# Nanobody mutations against ribosomal protein uL18

The target is bacterial large ribosomal subunit protein uL18.

Target sequence: MSSKTLSSRKRVHRRIRKKISGTATRPRLSVYRSNKSIYAQLINDETATTLVAACLKEVEVSGSKIDQARAVGRALATKAMEAGITTVVFDRSGYIYHGRVKALAEGARGERKEDGTNELLQF

Starting nanobody (VHH), numbered sequentially along the chain: QVQLVESGGALVQPGGSLRLSCAASGFTGIDLDMRWYRQAPGKEREWVAGINAFRGRTSYEDSVKGRFTISRDDARNTVYLQMNSLKPEDTAVYYCAKNVFEDDGTLYDYWGQGTQVTVSS

Folding the sequences together gives this model.
């Protein structure tokens, strides 16, 4: 085979994308972001059911969009823990993990403890 | 003021098809999911199918996979259940349920009145 065949084998090594899926005990944390808003849900994909949600409207935080996103993440995590959910699988929902999406995830984790676990949700 | 109204239930022969509708009105919160349940006489209500509003992921109970399809028409605020290859064991009252996230930060679960589906020769 030609040298292109060898290069093609290396270049065709494309990752097979696997959908992140949530369950009732380890739901999927899904983020929706627009210019003016951010929402988050914990989803059981086995039944397509939302277990917990949080949005910008329910948080009273003045400050940057980053601060607001962090507050939404914390509100989501607080409600989740009240409902007995402590572990989730994070789905950045096609957004790059930075900015408001990253801040929301950080808010949902809360403070990092000395033992390496999170104050709130584990993921 | 808020309403979920199922329709489309009928008597059909085995192997037939029906399309159920669930029309939603009066809701002002964020629509998160819609689900179909069914209840046969003397049995507990069981989940059949669901669709999450964000990105449209669907899920089905094993016995209906490949026969039933849930779909959503946002312009009409309506969710459908297309039921093909109907069997006598599909006989039940079918209910839709809707999860709505309201301004007070609470998820509310709303239910319709049900529509009767009977599969009999």
């Amino acid at each position: 085979m030609s040298s292109k065949t060898l290069s093609s084998r290396k270049r065709v090594h494309r990752r097979i994308r696997k959908k992140i899926s949530g369950t009732a005990t380890r739901p999927r944390l899904s983020v929706y972001r627009s210019n003016k808003s951010i929402y988050a849900q914990l989803i059981n994909d086995e039944t397509a059911t939302t277990l917990v949600a949080a949005c910008l409207k329910e948080v009273e935080v003045s400050g940057s969009k980053i601060d607001q996103a962090r507050a939404v993440g914390r509100a989501l995590a607080t409600k989740a823990m009240e409902a007995g959910i402590t572990t989730v699988v994070f789905d950045r929902s096609g957004y790059i993990y930075h900015g408001r999406v990253k801040a929301l995830a950080e808010g949902a984790r809360g403070e990092r403890k000395e033992d390496g676990t999170n104050e709130l949700l584990q993921f | 003021q808020v309403q979920l109204v199922e329709s489309g239930g009928a008597l059909v022969q085995p192997g037939g098809s029906l399309r159920l509708s669930c029309a939603a009105s009066g809701f002002t919160g964020i629509d998160l999911d819609m689900r179909w349940y069914r209840q046969a006489p003397g049995k507990e209500r069981e989940w059949v199918a669901g669709i999450n509003a964000f990105r449209g992921r669907t899920s089905y109970e094993d016995s209906v996979k490949g026969r039933f399809t849930i779909s959503r028409d946002d312009a009409r605020n309506t969710v459908y259940l297309q039921m093909n290859s109907l069997k006598p064991e599909d006989t039940a009252v079918y209910y839709c349920a809707k999860n709505v996230f309201e301004d007070d930060g609470t998820l509310y679960d709303y239910w319709g009145q049900g529509t009767q589906v009977t599969v009999s020769s």

All structures and binding effects described here were computed, and none was measured.

## F54P in CDR2

The first candidate, F54P, was predicted to bind better than the starting design and was carried forward. Proline lay against target Y32, as phenylalanine had. Nearby, binder N52 reached target I43, binder A53 made a backbone hydrogen bond to target Q41, and binder R57 formed a salt bridge with target D91. Proline restricts the backbone, so it may have favored a loop shape that positioned its neighbors well.

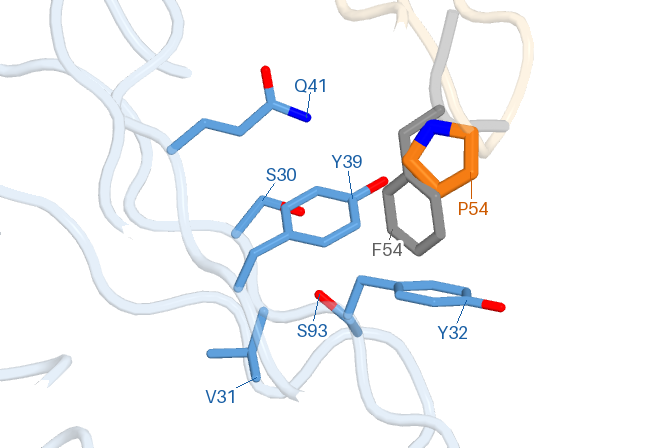
F54P beside target Y32, Y39 and Q41, with the old side chain in gray, the new one in orange and target residues in blue. Each close-up shows one of several predicted models, with close polar atoms joined by dashes; the text counts only contacts that most of the models share.

## L107I in CDR3

L107I was computed to be favorable and joined F54P in the best design so far. Leucine had rested on target T50, whereas isoleucine met target V52 and A53. Branching closer to the backbone probably suited this hydrophobic stretch of strand. The gain came although binder R57 lost its new salt bridge and binder N99 lost a hydrogen bond to the target T50 backbone.

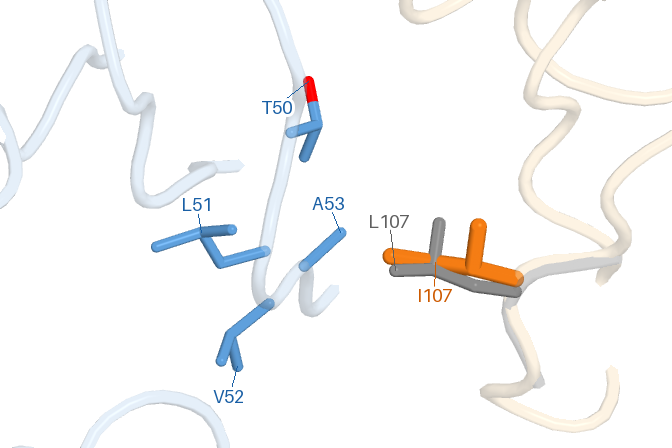
L107I with target T50, L51, V52 and A53.

## F101L in CDR3

Adding F101L was predicted to stabilize the complex further, so it too was kept. Leucine covered the same target residues as phenylalanine: A53, A54 and C55. Among the changes elsewhere, binder L32 reached target A53 and binder R55 hydrogen-bonded to the target V31 backbone. The smaller side chain may have let the nanobody settle more snugly.

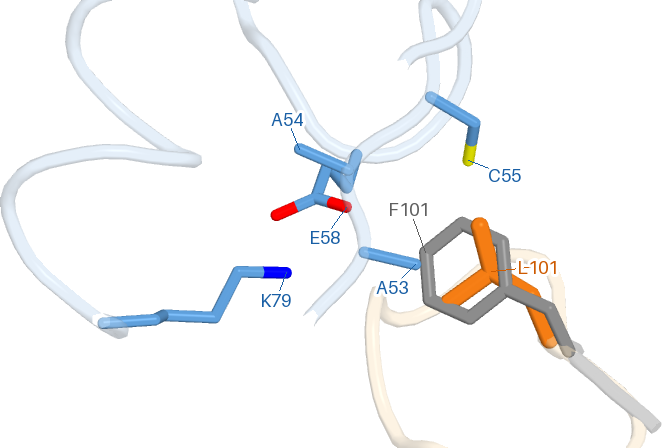
F101L near target A53, A54 and C55.

## G56D in CDR2

G56D left predicted binding about the same, and the triple mutant remained the best design so far. Neither glycine nor aspartate made a lasting contact with the target, so the added charge had no evident partner. Neighboring binder R57 stopped packing against target D45.

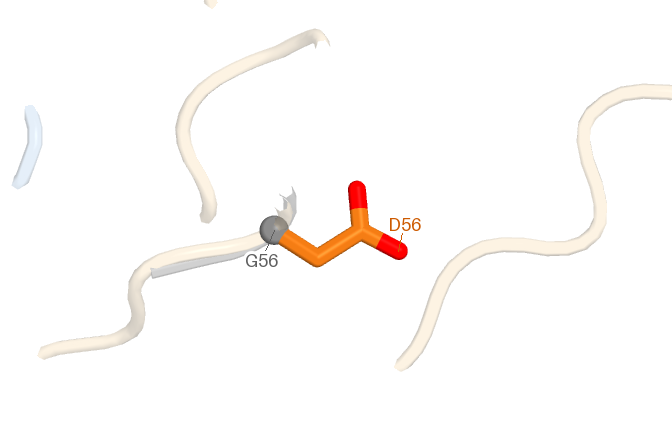
G56D, with no target residue near enough to be drawn.

## R55G in CDR2

R55G was computed to be roughly neutral and was not adopted. Arginine had hydrogen-bonded to target S30, Y95 and the V31 backbone, and glycine kept none of these bonds. Binder R57 regained its salt bridge to target D91 but lost packing against target D45. That bridge may have compensated, or the lost hydrogen bonds may barely have repaid the cost of immobilizing a long side chain.

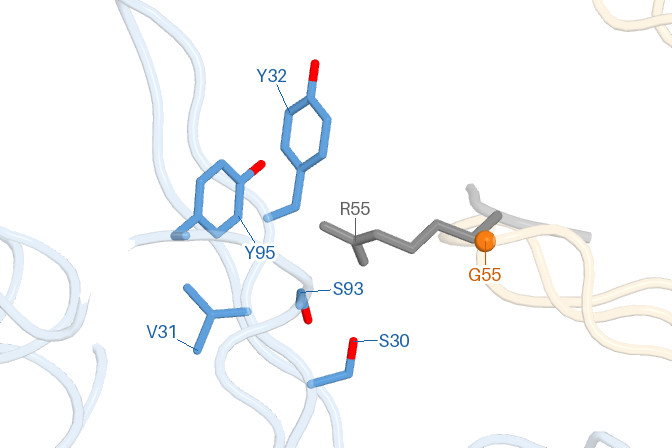
R55G among target S30, V31 and Y95.

## L101Y in CDR3

The L101Y candidate was predicted to bind worse than the best design so far, so leucine stayed. Tyrosine still covered target A53, A54 and C55, and added hydrogen bonds to target E58 and the C55 backbone. However, binder S59 lost its contacts with target E46 and T47. Both aromatic residues trailed leucine here, suggesting that a ring's bulk disturbed the wider fit.

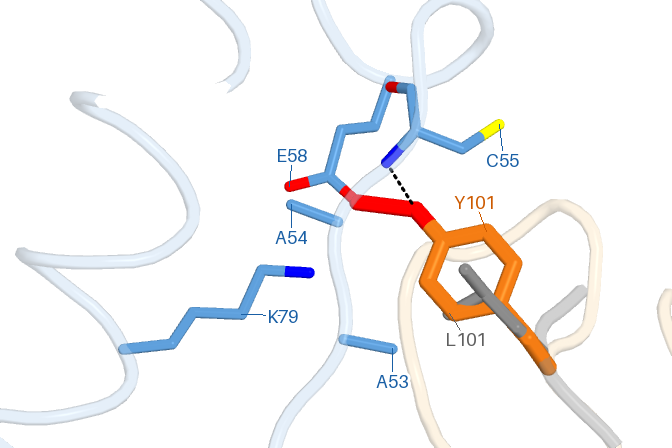
L101Y with target A53, A54, C55 and E58.

## D103F in CDR3

D103F was expected neither to help nor to hurt, and was left out. Phenylalanine gave up aspartate's salt bridge with target K57 but still leaned on that lysine. Either the charge pair contributed little, or contact between the ring and lysine's hydrocarbon chain replaced it.

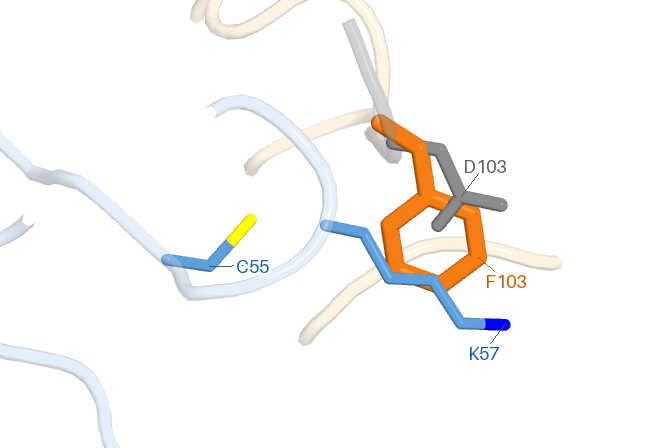
D103F beside target C55 and K57.

## L32N in CDR1

L32N was predicted to destabilize the complex greatly and was rejected. Leucine had touched target Q41, T50 and A53, while asparagine retained only T50. Binder R55 also lost its hydrogen bonds to target V31 and Y95, though binder N52 gained contact with target A48. Since asparagine is close to leucine in size, the loss of hydrophobic packing was a likely cause.

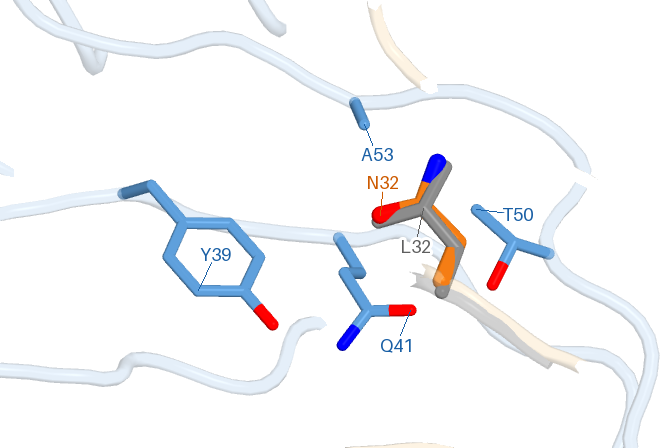
L32N with target Y39, Q41, T50 and A53.

## R35H in CDR1

R35H was computed to be strongly unfavorable, and arginine was retained. Histidine preserved the contact with target T49 and added both packing and a backbone hydrogen bond at target A48. Binder R57 traded packing against target D45 for a salt bridge to target D91. These contacts did not explain so large a drop.

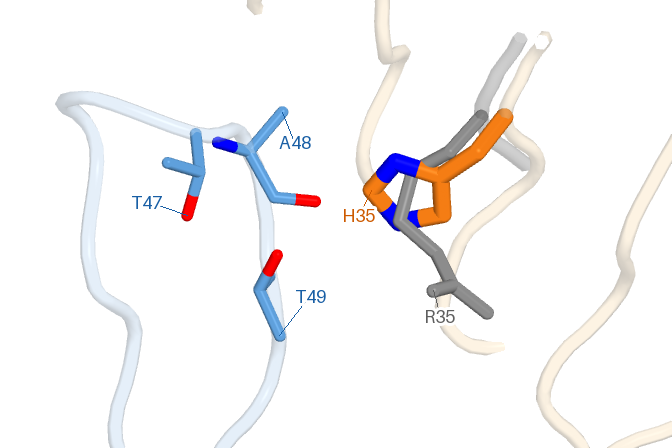
R35H next to target T47, A48 and T49.

## D33F in CDR1

The D33F mutation was expected to hurt binding badly and was dropped. Aspartate had hydrogen-bonded to the target T50 backbone, whereas phenylalanine pressed against target I43, A48 and T49. Binder N52, R57 and S59 each lost a contact. The ring may have left a backbone group without its polar partner while also crowding CDR2.

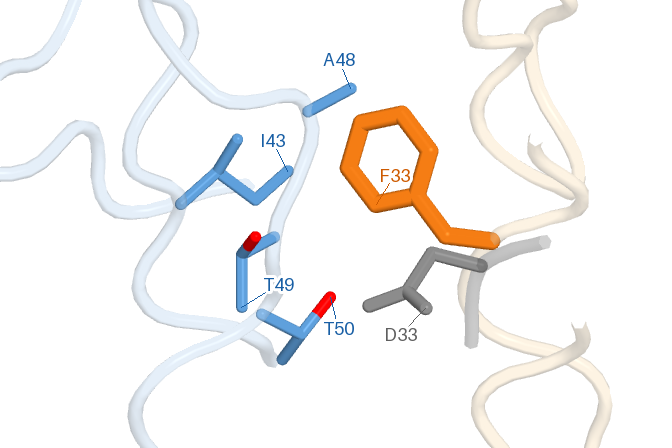
D33F among target I43, A48, T49 and T50.

## L32F in CDR1

With L32F, the nanobody was predicted to bind far worse, so leucine remained. Phenylalanine kept the contacts with target Q41, T50 and A53 and extended to target Y39, while binder R55 lost its bond to the target V31 backbone. Hydrophobicity alone was apparently insufficient, and the ring may have been too large for the site.

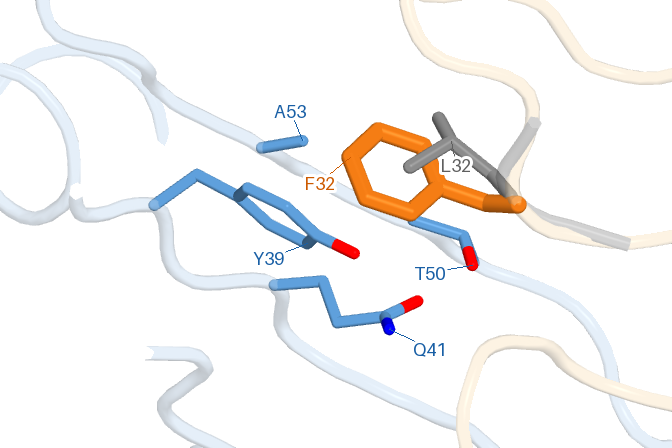
L32F beside target Y39, Q41, T50 and A53.

## D103E in CDR3

D103E made no appreciable difference to computed binding, and aspartate stayed. The longer glutamate preserved both the packing and the salt bridge with target K57. Together with D103F, this suggested a position tolerant of changes in length and charge.

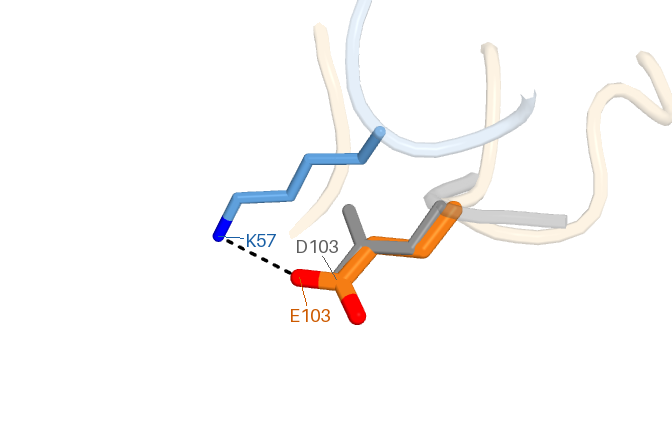
D103E with target K57.

## L32S in CDR1

L32S was computed to be highly unfavorable and was discarded. This candidate could not be placed reliably on the target, so its contacts could not be interpreted. Small, polar serine presumably could not replace leucine against target Q41, T50 and A53.

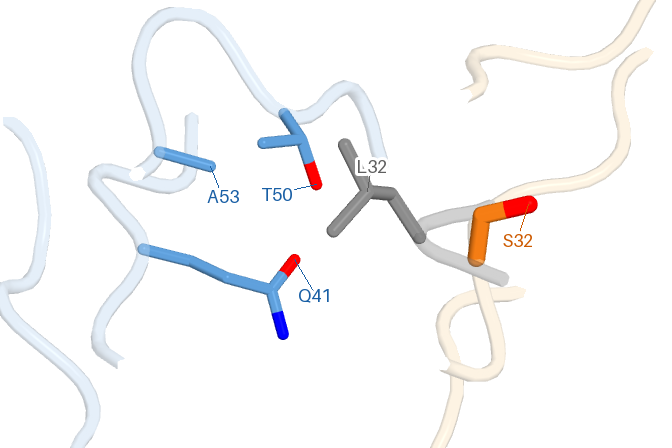
L32S shown with target Q41, T50 and A53.

## N99Y in CDR3

N99Y was predicted to destabilize the complex severely and was not kept. Both asparagine and tyrosine only grazed target T49 and T50. Binder R55 exchanged its hydrogen bonds to target V31 and Y95 for one to the target S93 backbone. The direct contacts offered little explanation, although tyrosine's bulk might have distorted CDR3.

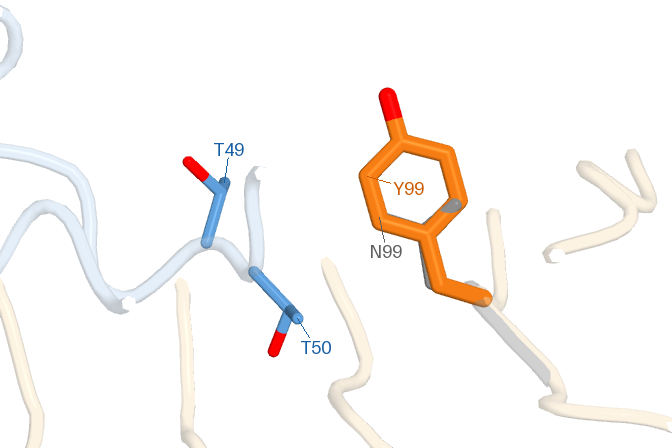
N99Y near target T49 and T50.

## A53E in CDR2

The binder's A53E candidate was predicted to bind about as well as the best design so far, which stayed unchanged. Both residues hydrogen-bonded to target Q41 through their own backbone, which probably explained why the side chain mattered little.

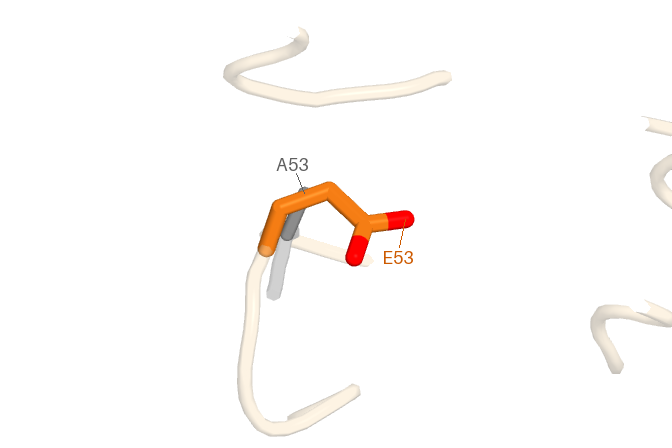
Binder A53E, with no target residue within drawing range.

## G50Q in CDR2

G50Q was expected to hurt binding greatly, so glycine was retained. Glycine had only brushed target T47 and A48, while glutamine packed against target A48 and hydrogen-bonded to its backbone. Meanwhile, binder framework residue W47 lost its packing against target T47, and binder R55 lost hydrogen bonds. The absence of a side chain may be what allowed this target loop to sit close.

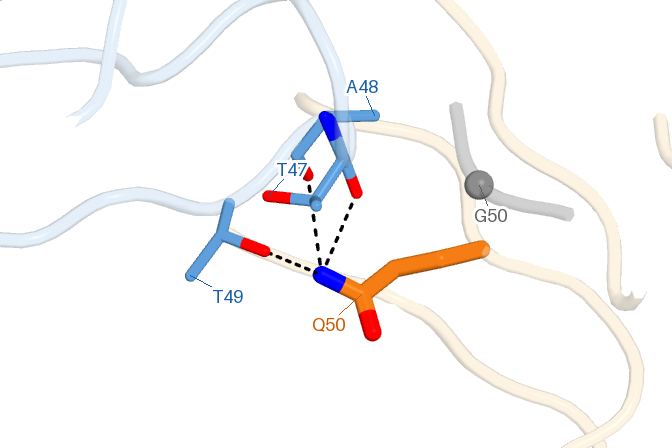
G50Q beside target T47, A48 and T49.

## R35L in CDR1

R35L was predicted to bind far worse and was set aside. Leucine made only glancing contact with target T47, A48 and T49, where arginine had rested against T49. Binder D33 gained contacts with target T49 and T50, but binder R55 lost hydrogen bonds. As with histidine, the cost may have come from losing arginine's reach or charge, though no salt bridge from this position to the target was seen.

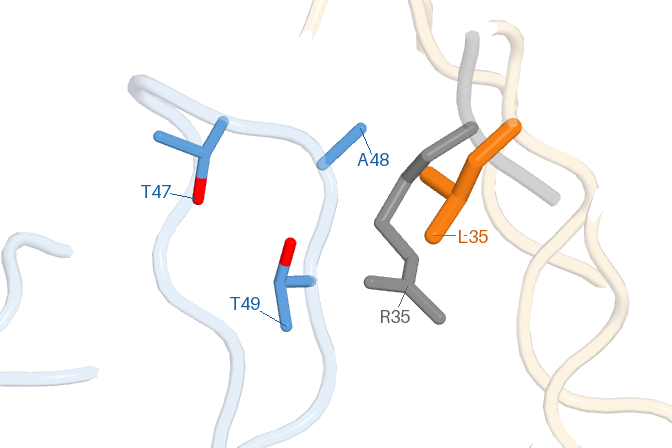
R35L with target T47, A48 and T49.

## S59R in CDR2

S59R was computed to be about neutral and was not carried forward. Serine had hydrogen-bonded to the backbone of target D45 and E46 and touched target T47. Arginine simply lay against target E46 without forming a salt bridge, and binder N52 lost contact with target I43. General attraction to this acidic loop may have offset the losses.

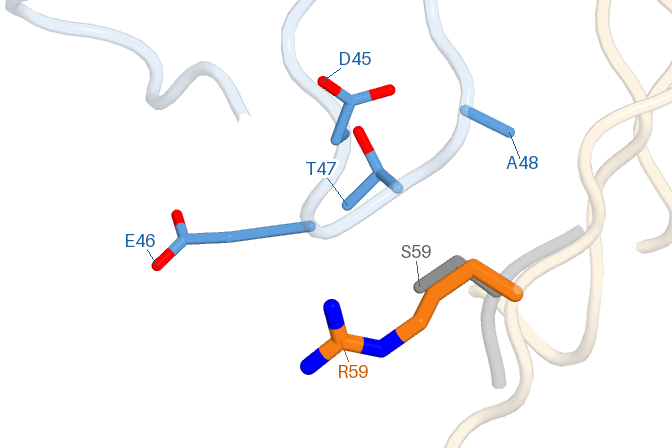
S59R near target D45, E46 and T47.

## The final design: F54P, F101L and L107I

The best design overall combined F54P, F101L and L107I. It was predicted to bind far better than the starting nanobody, and its interface was modelled with confidence.

Final sequence: QVQLVESGGALVQPGGSLRLSCAASGFTGIDLDMRWYRQAPGKEREWVAGINAPRGRTSYEDSVKGRFTISRDDARNTVYLQMNSLKPEDTAVYYCAKNVLEDDGTIYDYWGQGTQVTVSS

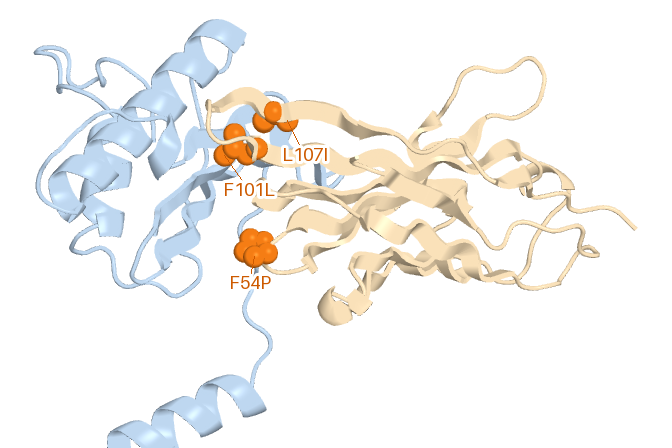
The whole final complex, with the target in pale blue, the binder in pale orange and the side chains changed from the start as orange spheres.

## What uL18 wants from a binder

The predictions favor medium-sized aliphatic side chains along the target strand from T50 to C55, supplied by binder L32, L101 and I107. Aromatic rings fared worse at binder positions 32 and 101, as did polar residues at 32. In CDR2, they favor proline at 54, against target Y32.

Facing target T47 to T50, the predictions favor keeping binder D33 as a hydrogen bond acceptor, along with the long, charged R35, the tiny G50 and the compact N99. Every replacement tried at these positions was strongly unfavorable, and added bulk at 33, 50 or 99 looks especially worth avoiding.

Binder positions 53, 55, 56, 59 and 103 tolerated the mutations tried, without any predicted gain. Extra contacts alone were a poor guide, since L101Y, R35H and G50Q all added hydrogen bonds and were still predicted to bind worse.